# Designing a minibinder for sigma-70 region 4

The target is region 4 of a sigma-70 protein from Mycobacteriales, a member of the family that guides bacterial RNA polymerase to promoters. The site is mostly helical, with aromatic side chains lying among acidic and basic ones. An 89-residue minibinder meets it mainly through helix 3, with some help from helix 1.

Target sequence: MGRPGSVRRGAPITDAELRKVGAQRRLAAHRELRVIVAAALAGRPQTTIAELLGVSQPHVSRTIAAVKRDNHGVLRVAPLTVLDIVDERDAGEIDTATMMETLGAIDYTEGHVPEMNGVPIDAYVRGSWDDIELAYQQDKLTYEEYEQLFRARRARGNAVAAQM

Starting binder: LTKKEREDLLVAEFKALFQEGHAMYQRNEGDPEAVKRKIARVQEIYAGVKNPSRDFQMEFRLYLVALQKLLKDAKEQARERARNGGKPR

Backbone model:
Amino acid sequence: MGRPGSVRRGAPITDAELRKVGAQRRLAAHRELRVIVAAALAGRPQTTIAELLGVSQPHVSRTIAAVKRDNHGVLRVAPLTVLDIVDERDAGEIDTATMMETLGAIDYTEGHVPEMNGVPIDAYVRGSWDDIELAYQQDKLTYEEYEQLFRARRARGNAVAAQM
Amino acid sequence: LTKKEREDLLVAEFKALFQEGHAMYQRNEGDPEAVKRKIARVQEIYAGVKNPSRDFQMEFRLYLVALQKLLKDAKEQARERARNGGKPR
């Protein structure tokens, strides 16, 4: 029951709502980074970028520096990762079918490889199948989604091998 | 049977072991001890294969990863049942 002159907002917060809001927060941070980089590449002053975004100019400067450091001194917008695409689904920006089509079209490199007798090499490889396994381990993909992506990858790999 | 055919039969056994445990989990009846036995069985089968093909190694990894995750999830279900299930006898 609310105070006089107020509106009660008492609905319980579900795990699903927390996951959705978390995905929205990560995507907002990613969009902020992307627009800072795009605006800087378009020649906008860093003080203008900061003012319009409602952040400090040192934040804009550090963001640009971090992007350059992570990209061998080159200022460019990084492509969306597997986890970013799953976040788009969880945030409600794309549906599951769109997520699965997008993830299914990626040409995954090998992840960490078993060294001997099936024992894996203990190093995560970004941009590889390890990204899908991580999403599954974090409950961001269901088993059915994970298996469907695995089978599609294997079928594509087998078809390519047969053509050679 | 060829090597591939023998390996395909073993992959079918990996799949059946996982599906049984997963179905129990989906019914909210996840059983960590049963999943541990399934993991041990999958590992025993794999250890008995000489010179496994790359495809077989990948199938083994798929089901081992899935069973290990199912074990974690089944343990959480069992803990939740214990918290909600009341007193020991």

All structures and binding outcomes here are computed predictions, and none is measured in the laboratory. Each design is made from the best design so far and compared with it. Edits always refer to binder residues.

## Helix 1 and its neighbours on helix 3

Design 1 is F18V/R61L. Binder F18 rests against target Y143, and binder R61 forms a salt bridge with target E133. Does this pair favour or disfavour binding?

Prediction: It does neither, and the starting design stays. V18 only grazes Y143, while L61 lies against target F150. The binder shifts, bringing its L62 to target E147 and its V65 to target Y146, and taking its E59 off F150. The new packing may offset what is lost.

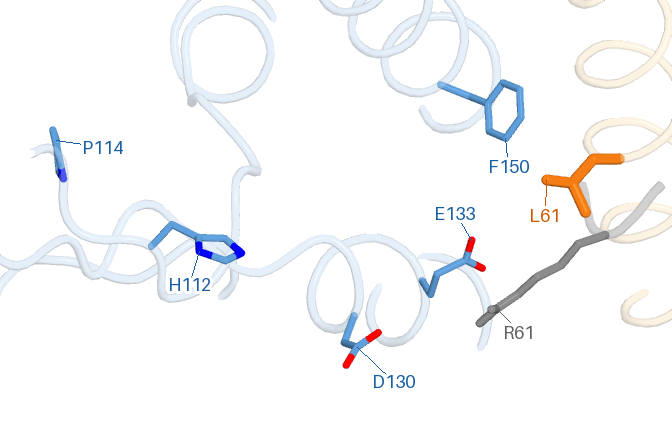
R61L near target E133 and F150, with the old side chain gray, the new one orange and target residues blue. Throughout, dashed lines are the polar contacts of just the one model drawn; the text counts only contacts that most of the models share.

Design 2 is F18E, which replaces the ring touching target Y143 with an acid. If only variants that improve binding are worth keeping, does it qualify?

Prediction: It does not; modelled binding goes down. E18 finds no lasting partner, and the pose moves, with binder K72 gaining a salt bridge to target D139. Since valine is tolerated here alongside R61L, the trouble may be the unpaired charge more than the missing ring.

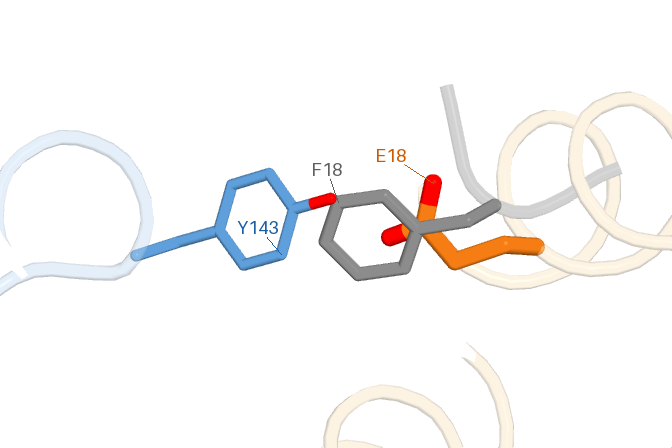
F18E beside target Y143.

Design 3 is H22R/Q57L. Binder H22 leans on target Y143, while binder Q57 has no steady contact with the target. Will these edits let the binder engage more strongly?

Prediction: Yes, more strongly, and this becomes the best design so far, carrying both edits forward. R22 forms a salt bridge with target E144, and binder V65 gains contact with target Y146. L57 stays clear of the target. A long side chain reaching E144 is a plausible explanation, but leucine could also steady helix 3, and the two effects cannot be separated.

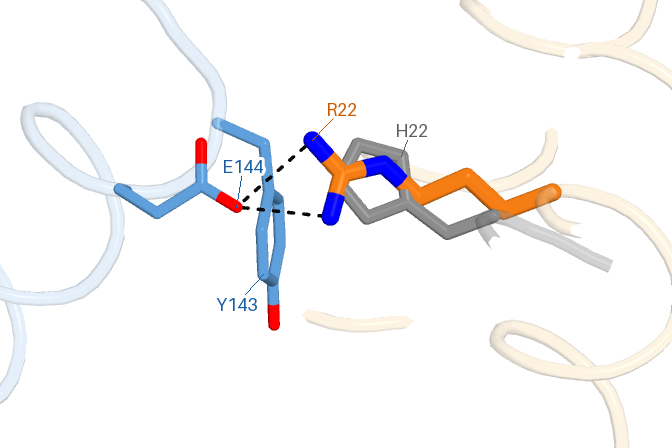
H22R with target Y143 and E144.

## Along the face of helix 3

Design 4 is E59R/K69T. Binder E59 pairs with target R151 and R154. Binder K69 lies against target Y136, Q137 and D139, forming a salt bridge with the last. How does binding shift, if at all?

Prediction: It shifts sharply downward. The binder has no reliable placement, so no new contacts can be read. R59 would bring positive charge toward arginines, and T69 is too short and uncharged to replace the lysine. Either edit, or both, could be responsible.

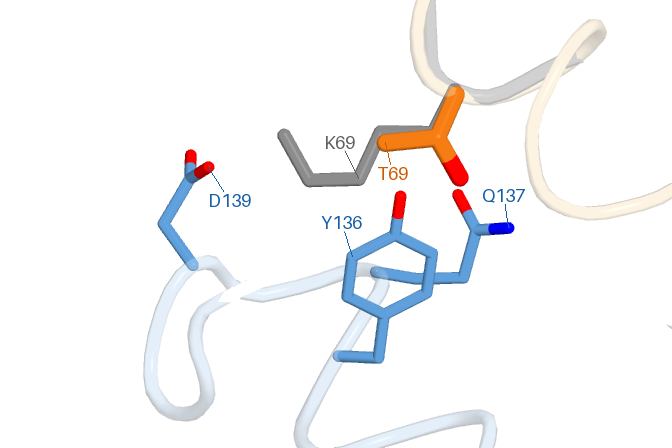
K69T laid onto the earlier design's pose, with target Y136, Q137 and D139.

Design 5 is E59Q/Y63L. Binder E59 has its salt bridges to target R151 and R154, and binder Y63 only brushes target Y143, E147 and R151. Is this likely to improve, impair or maintain binding?

Prediction: It likely maintains binding, and is not kept. Q59 settles against target F150, L63 skims Y143, and binder M58 gains contact with target R153. The salt bridges at 59 seem dispensable in this combination, perhaps because exposed ion pairs gain little over their interactions with water.

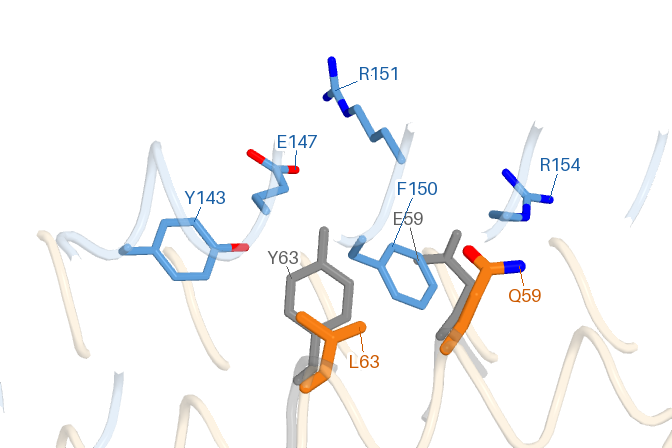
E59Q/Y63L with target Y143, E147, F150, R151 and R154.

Design 6 is D73E. Binder D73 sits close to target D139, which has the same charge. Does the edit help or hinder binding?

Prediction: It does neither, so D73 stays. E73 is still near D139, and elsewhere binder Y46 meets target M116. Lengthening the acid presumably leaves any repulsion in place.

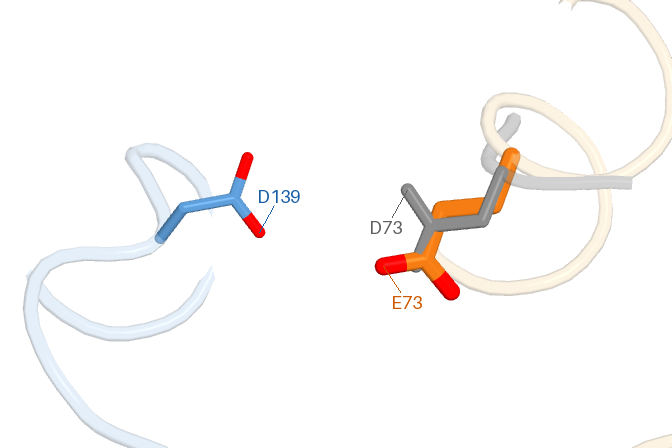
D73E beside target D139.

Design 7 is Y63W/K69W. Binder Y63 lightly touches target Y143, E147 and R151, while binder K69 runs past target Y136 and Q137 to pair with D139. Does this variant earn a place by improving binding?

Prediction: It does not; computed binding falls steeply, and no dependable pose emerges. Tryptophan at 69 cannot form the salt bridge, and either large ring might crowd the interface. This design shares the loss of K69 with design 4, which is suggestive, though both include a second edit.

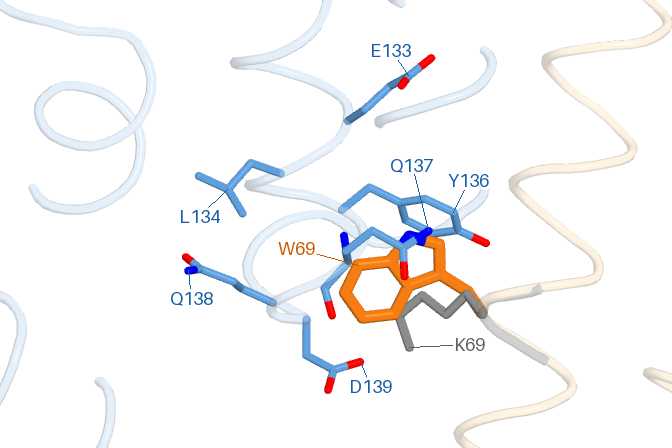
K69W laid onto the earlier design's pose, among target residues including Y136, Q137 and D139.

Design 8 is D55F/V65R. Binder D55 touches target R154 and forms a salt bridge with it, and binder V65 nestles against target Y136 and Y146. Will the binder hold the target more strongly?

Prediction: No, about as strongly, and neither edit is kept. F55 lies against R154, while R65 makes only glancing contact with target E133, Q137 and Y146. Binder Y63 gains a hydrogen bond to target R151, and binder R61 loses its bridge to E133. A ring can pack against arginine, so gains and losses may roughly cancel.

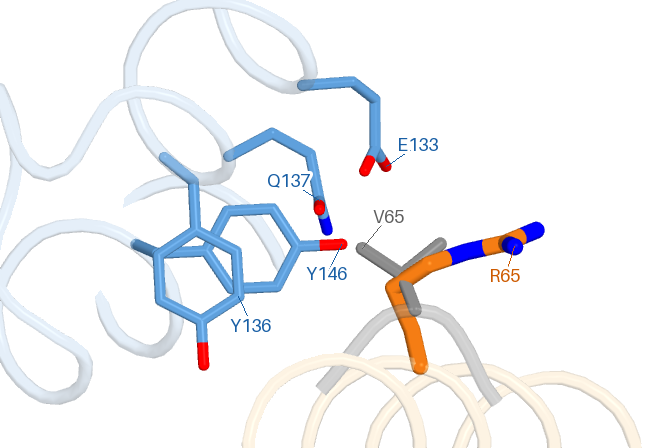
V65R with target E133, Y136, Q137 and Y146.

Design 9 is M58F. Binder M58 rests on target F150 and R154. Which way does binding move, if it moves?

Prediction: It does not appreciably move, so M58 stays. F58 keeps the same partners. Binder R61 gains contact with F150, and binder K72 hydrogen-bonds to the backbone of target Q137. Methionine probably covers this patch about as well as a ring does.

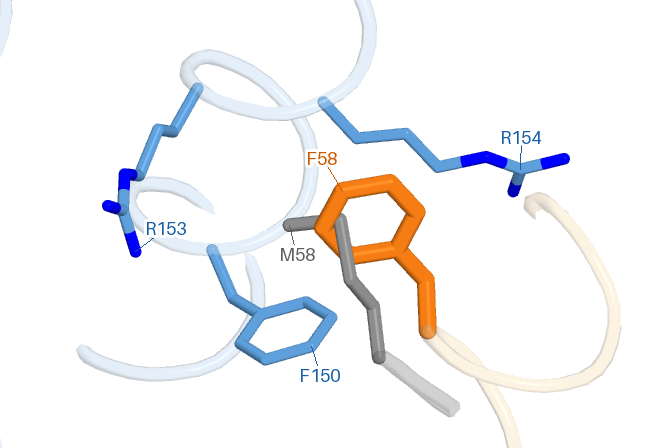
M58F with target F150, R153 and R154.

Design 10 is K69E. Binder K69 contacts target Y136 and Q137 and pairs with D139. Should this improve, impair or maintain binding?

Prediction: It likely impairs binding severely, leaving no trustworthy pose. Glutamate would face D139 with a like charge, with the binder's acidic D73 also nearby. This single edit shows that position 69 matters in its own right. Every design that replaces the lysine fares very badly, suggesting a need for its combination of reach and positive charge.

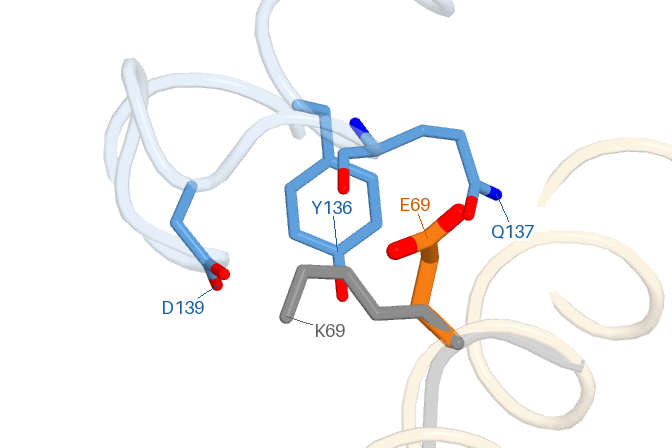
K69E laid onto the earlier design's pose, with target Y136, Q137 and D139.

## The middle of helix 3

Design 11 is V65I. Binder V65 sits against target Y136 and Y146. With room only for variants that bind better, does this one make the cut?

Prediction: It does not; expected binding is flat. I65 keeps Y136 but loses Y146. The extra carbon apparently finds no useful space to fill.

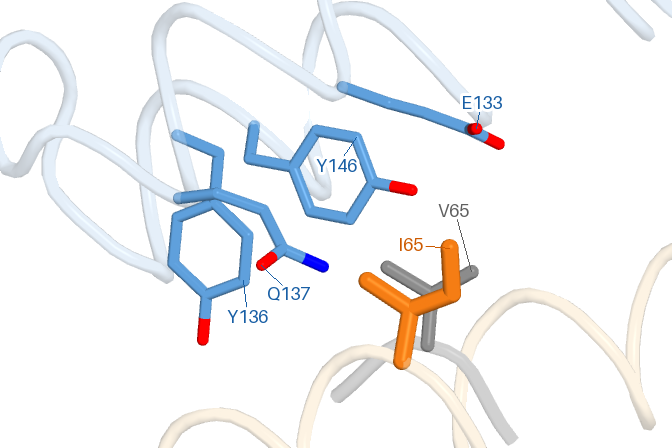
V65I with target E133, Y136, Q137 and Y146.

Design 12 is L62F. Binder L62 touches target Y146 and F150. Will phenylalanine let the binder engage more strongly?

Prediction: Yes, more strongly, and L62F joins H22R/Q57L in the best design so far. F62 keeps Y146 and F150 and extends to target Y143 and E147. Binder M58 gains contact with target R153, and binder R61 and V65 with target E133, while binder A66 leaves Y143. The broad, flat ring probably fills this aromatic hollow more completely than leucine.

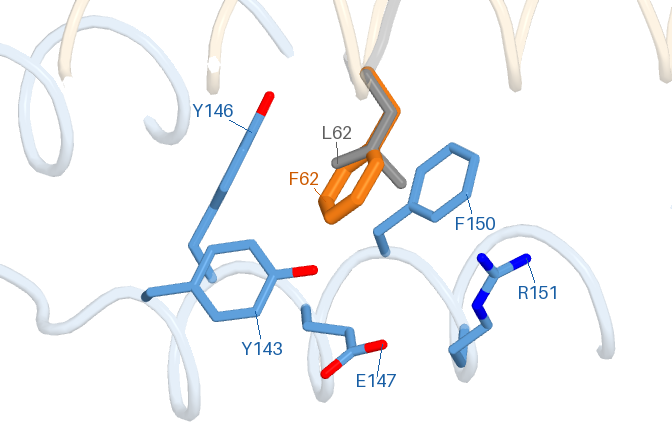
L62F among target Y143, Y146, E147, F150 and R151.

Design 13 is F62I. Binder F62 lies among target Y143, Y146, E147 and F150. How does binding shift with isoleucine there?

Prediction: It shifts far downward, so F62 stays. I62 retains Y146, E147 and F150 but not Y143, and binder K72 loses its hydrogen bond to the backbone of target Q137. These losses do not fully explain the size of the drop, since leucine also misses Y143. Isoleucine branches close to the backbone, which may suit the hollow and the helix poorly.

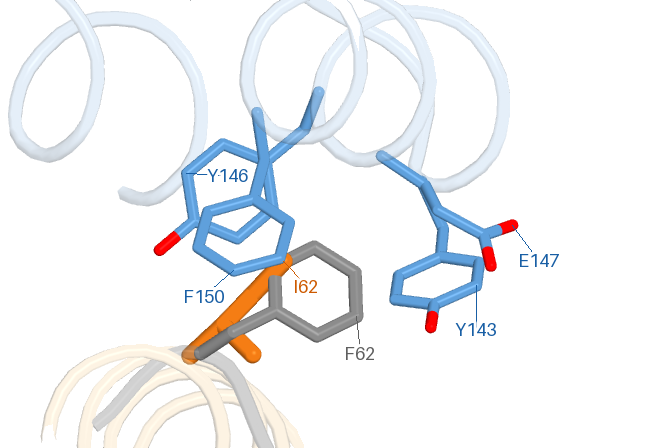
F62I with target Y143, Y146, E147 and F150.

## The edges of the interface

Design 14 is R22Y/V65M. Binder R22 touches target Y143 and forms a salt bridge with E144. Binder V65 contacts target E133, Y136, Q137 and Y146. Is binding likely to be better, worse or unchanged?

Prediction: It is likely about unchanged, and the pair is not kept. Y22 still touches Y143 and now hydrogen-bonds to E144. M65 loses Y136 but gains a backbone hydrogen bond to Q137, and binder A66 returns to Y143. A neutral donor may serve E144 as well as a charge does, although M65 could be compensating.

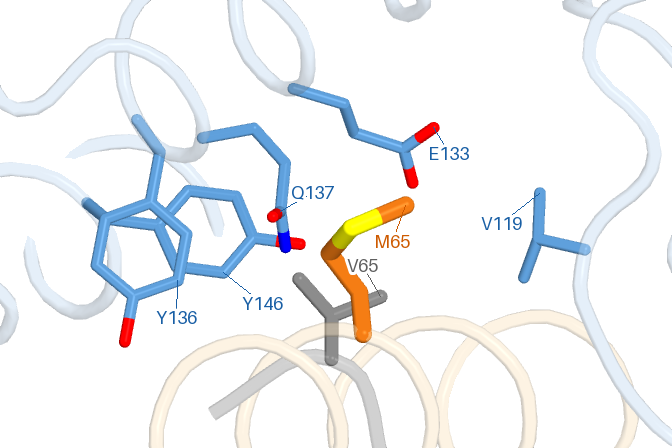
V65M with target V119, E133, Y136, Q137 and Y146.

Design 15 is R54K. Binder R54 forms a salt bridge with target E110, in a loop, but also lies near the positive target R153. Does lysine favour or disfavour binding?

Prediction: It does neither, so R54 stays. K54 only just reaches E110. Giving up the bridge and easing the repulsion may balance, or this peripheral position may contribute little.

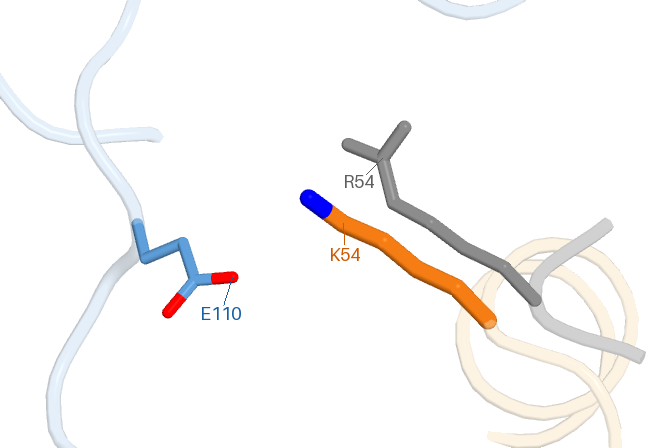
R54K beside target E110.

## What the target wants from a binder

The best design overall is design 12, which carries H22R/Q57L/L62F. It has a confidently modelled interface and is predicted to bind far better than the starting design.

Final binder: LTKKEREDLLVAEFKALFQEGRAMYQRNEGDPEAVKRKIARVQEIYAGVKNPSRDFLMEFRFYLVALQKLLKDAKEQARERARNGGKPR

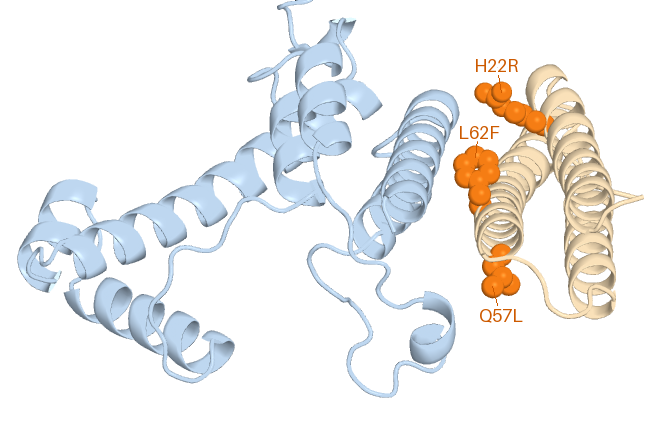
The whole final complex, with the target pale blue, the binder pale orange and side chains that differ from the start as orange spheres.

The predictions point most clearly to binder positions 62 and 69. At 62 they favour phenylalanine, whose ring spans target Y143, Y146, E147 and F150. At 69 they favour keeping lysine, which lies along target Y136 and Q137 and pairs with D139. On helix 1, they suggest a nonpolar residue at 18 beside target Y143, and a long hydrogen-bond donor at 22 that reaches target E144. The evidence for 22 comes only from paired edits, and the value of L57 remains unresolved.

Binder positions 54, 55, 58, 59, 61, 63, 65 and 73 accept at least one substitution with little predicted change, often alongside another edit, so no individual salt bridge there appears essential. The predictions argue against an acid at 18, isoleucine at 62 and replacing K69, with the direct evidence strongest against reversing its charge. Arginine at 59 and tryptophan at 63 also deserve caution, though each appears only together with the loss of K69.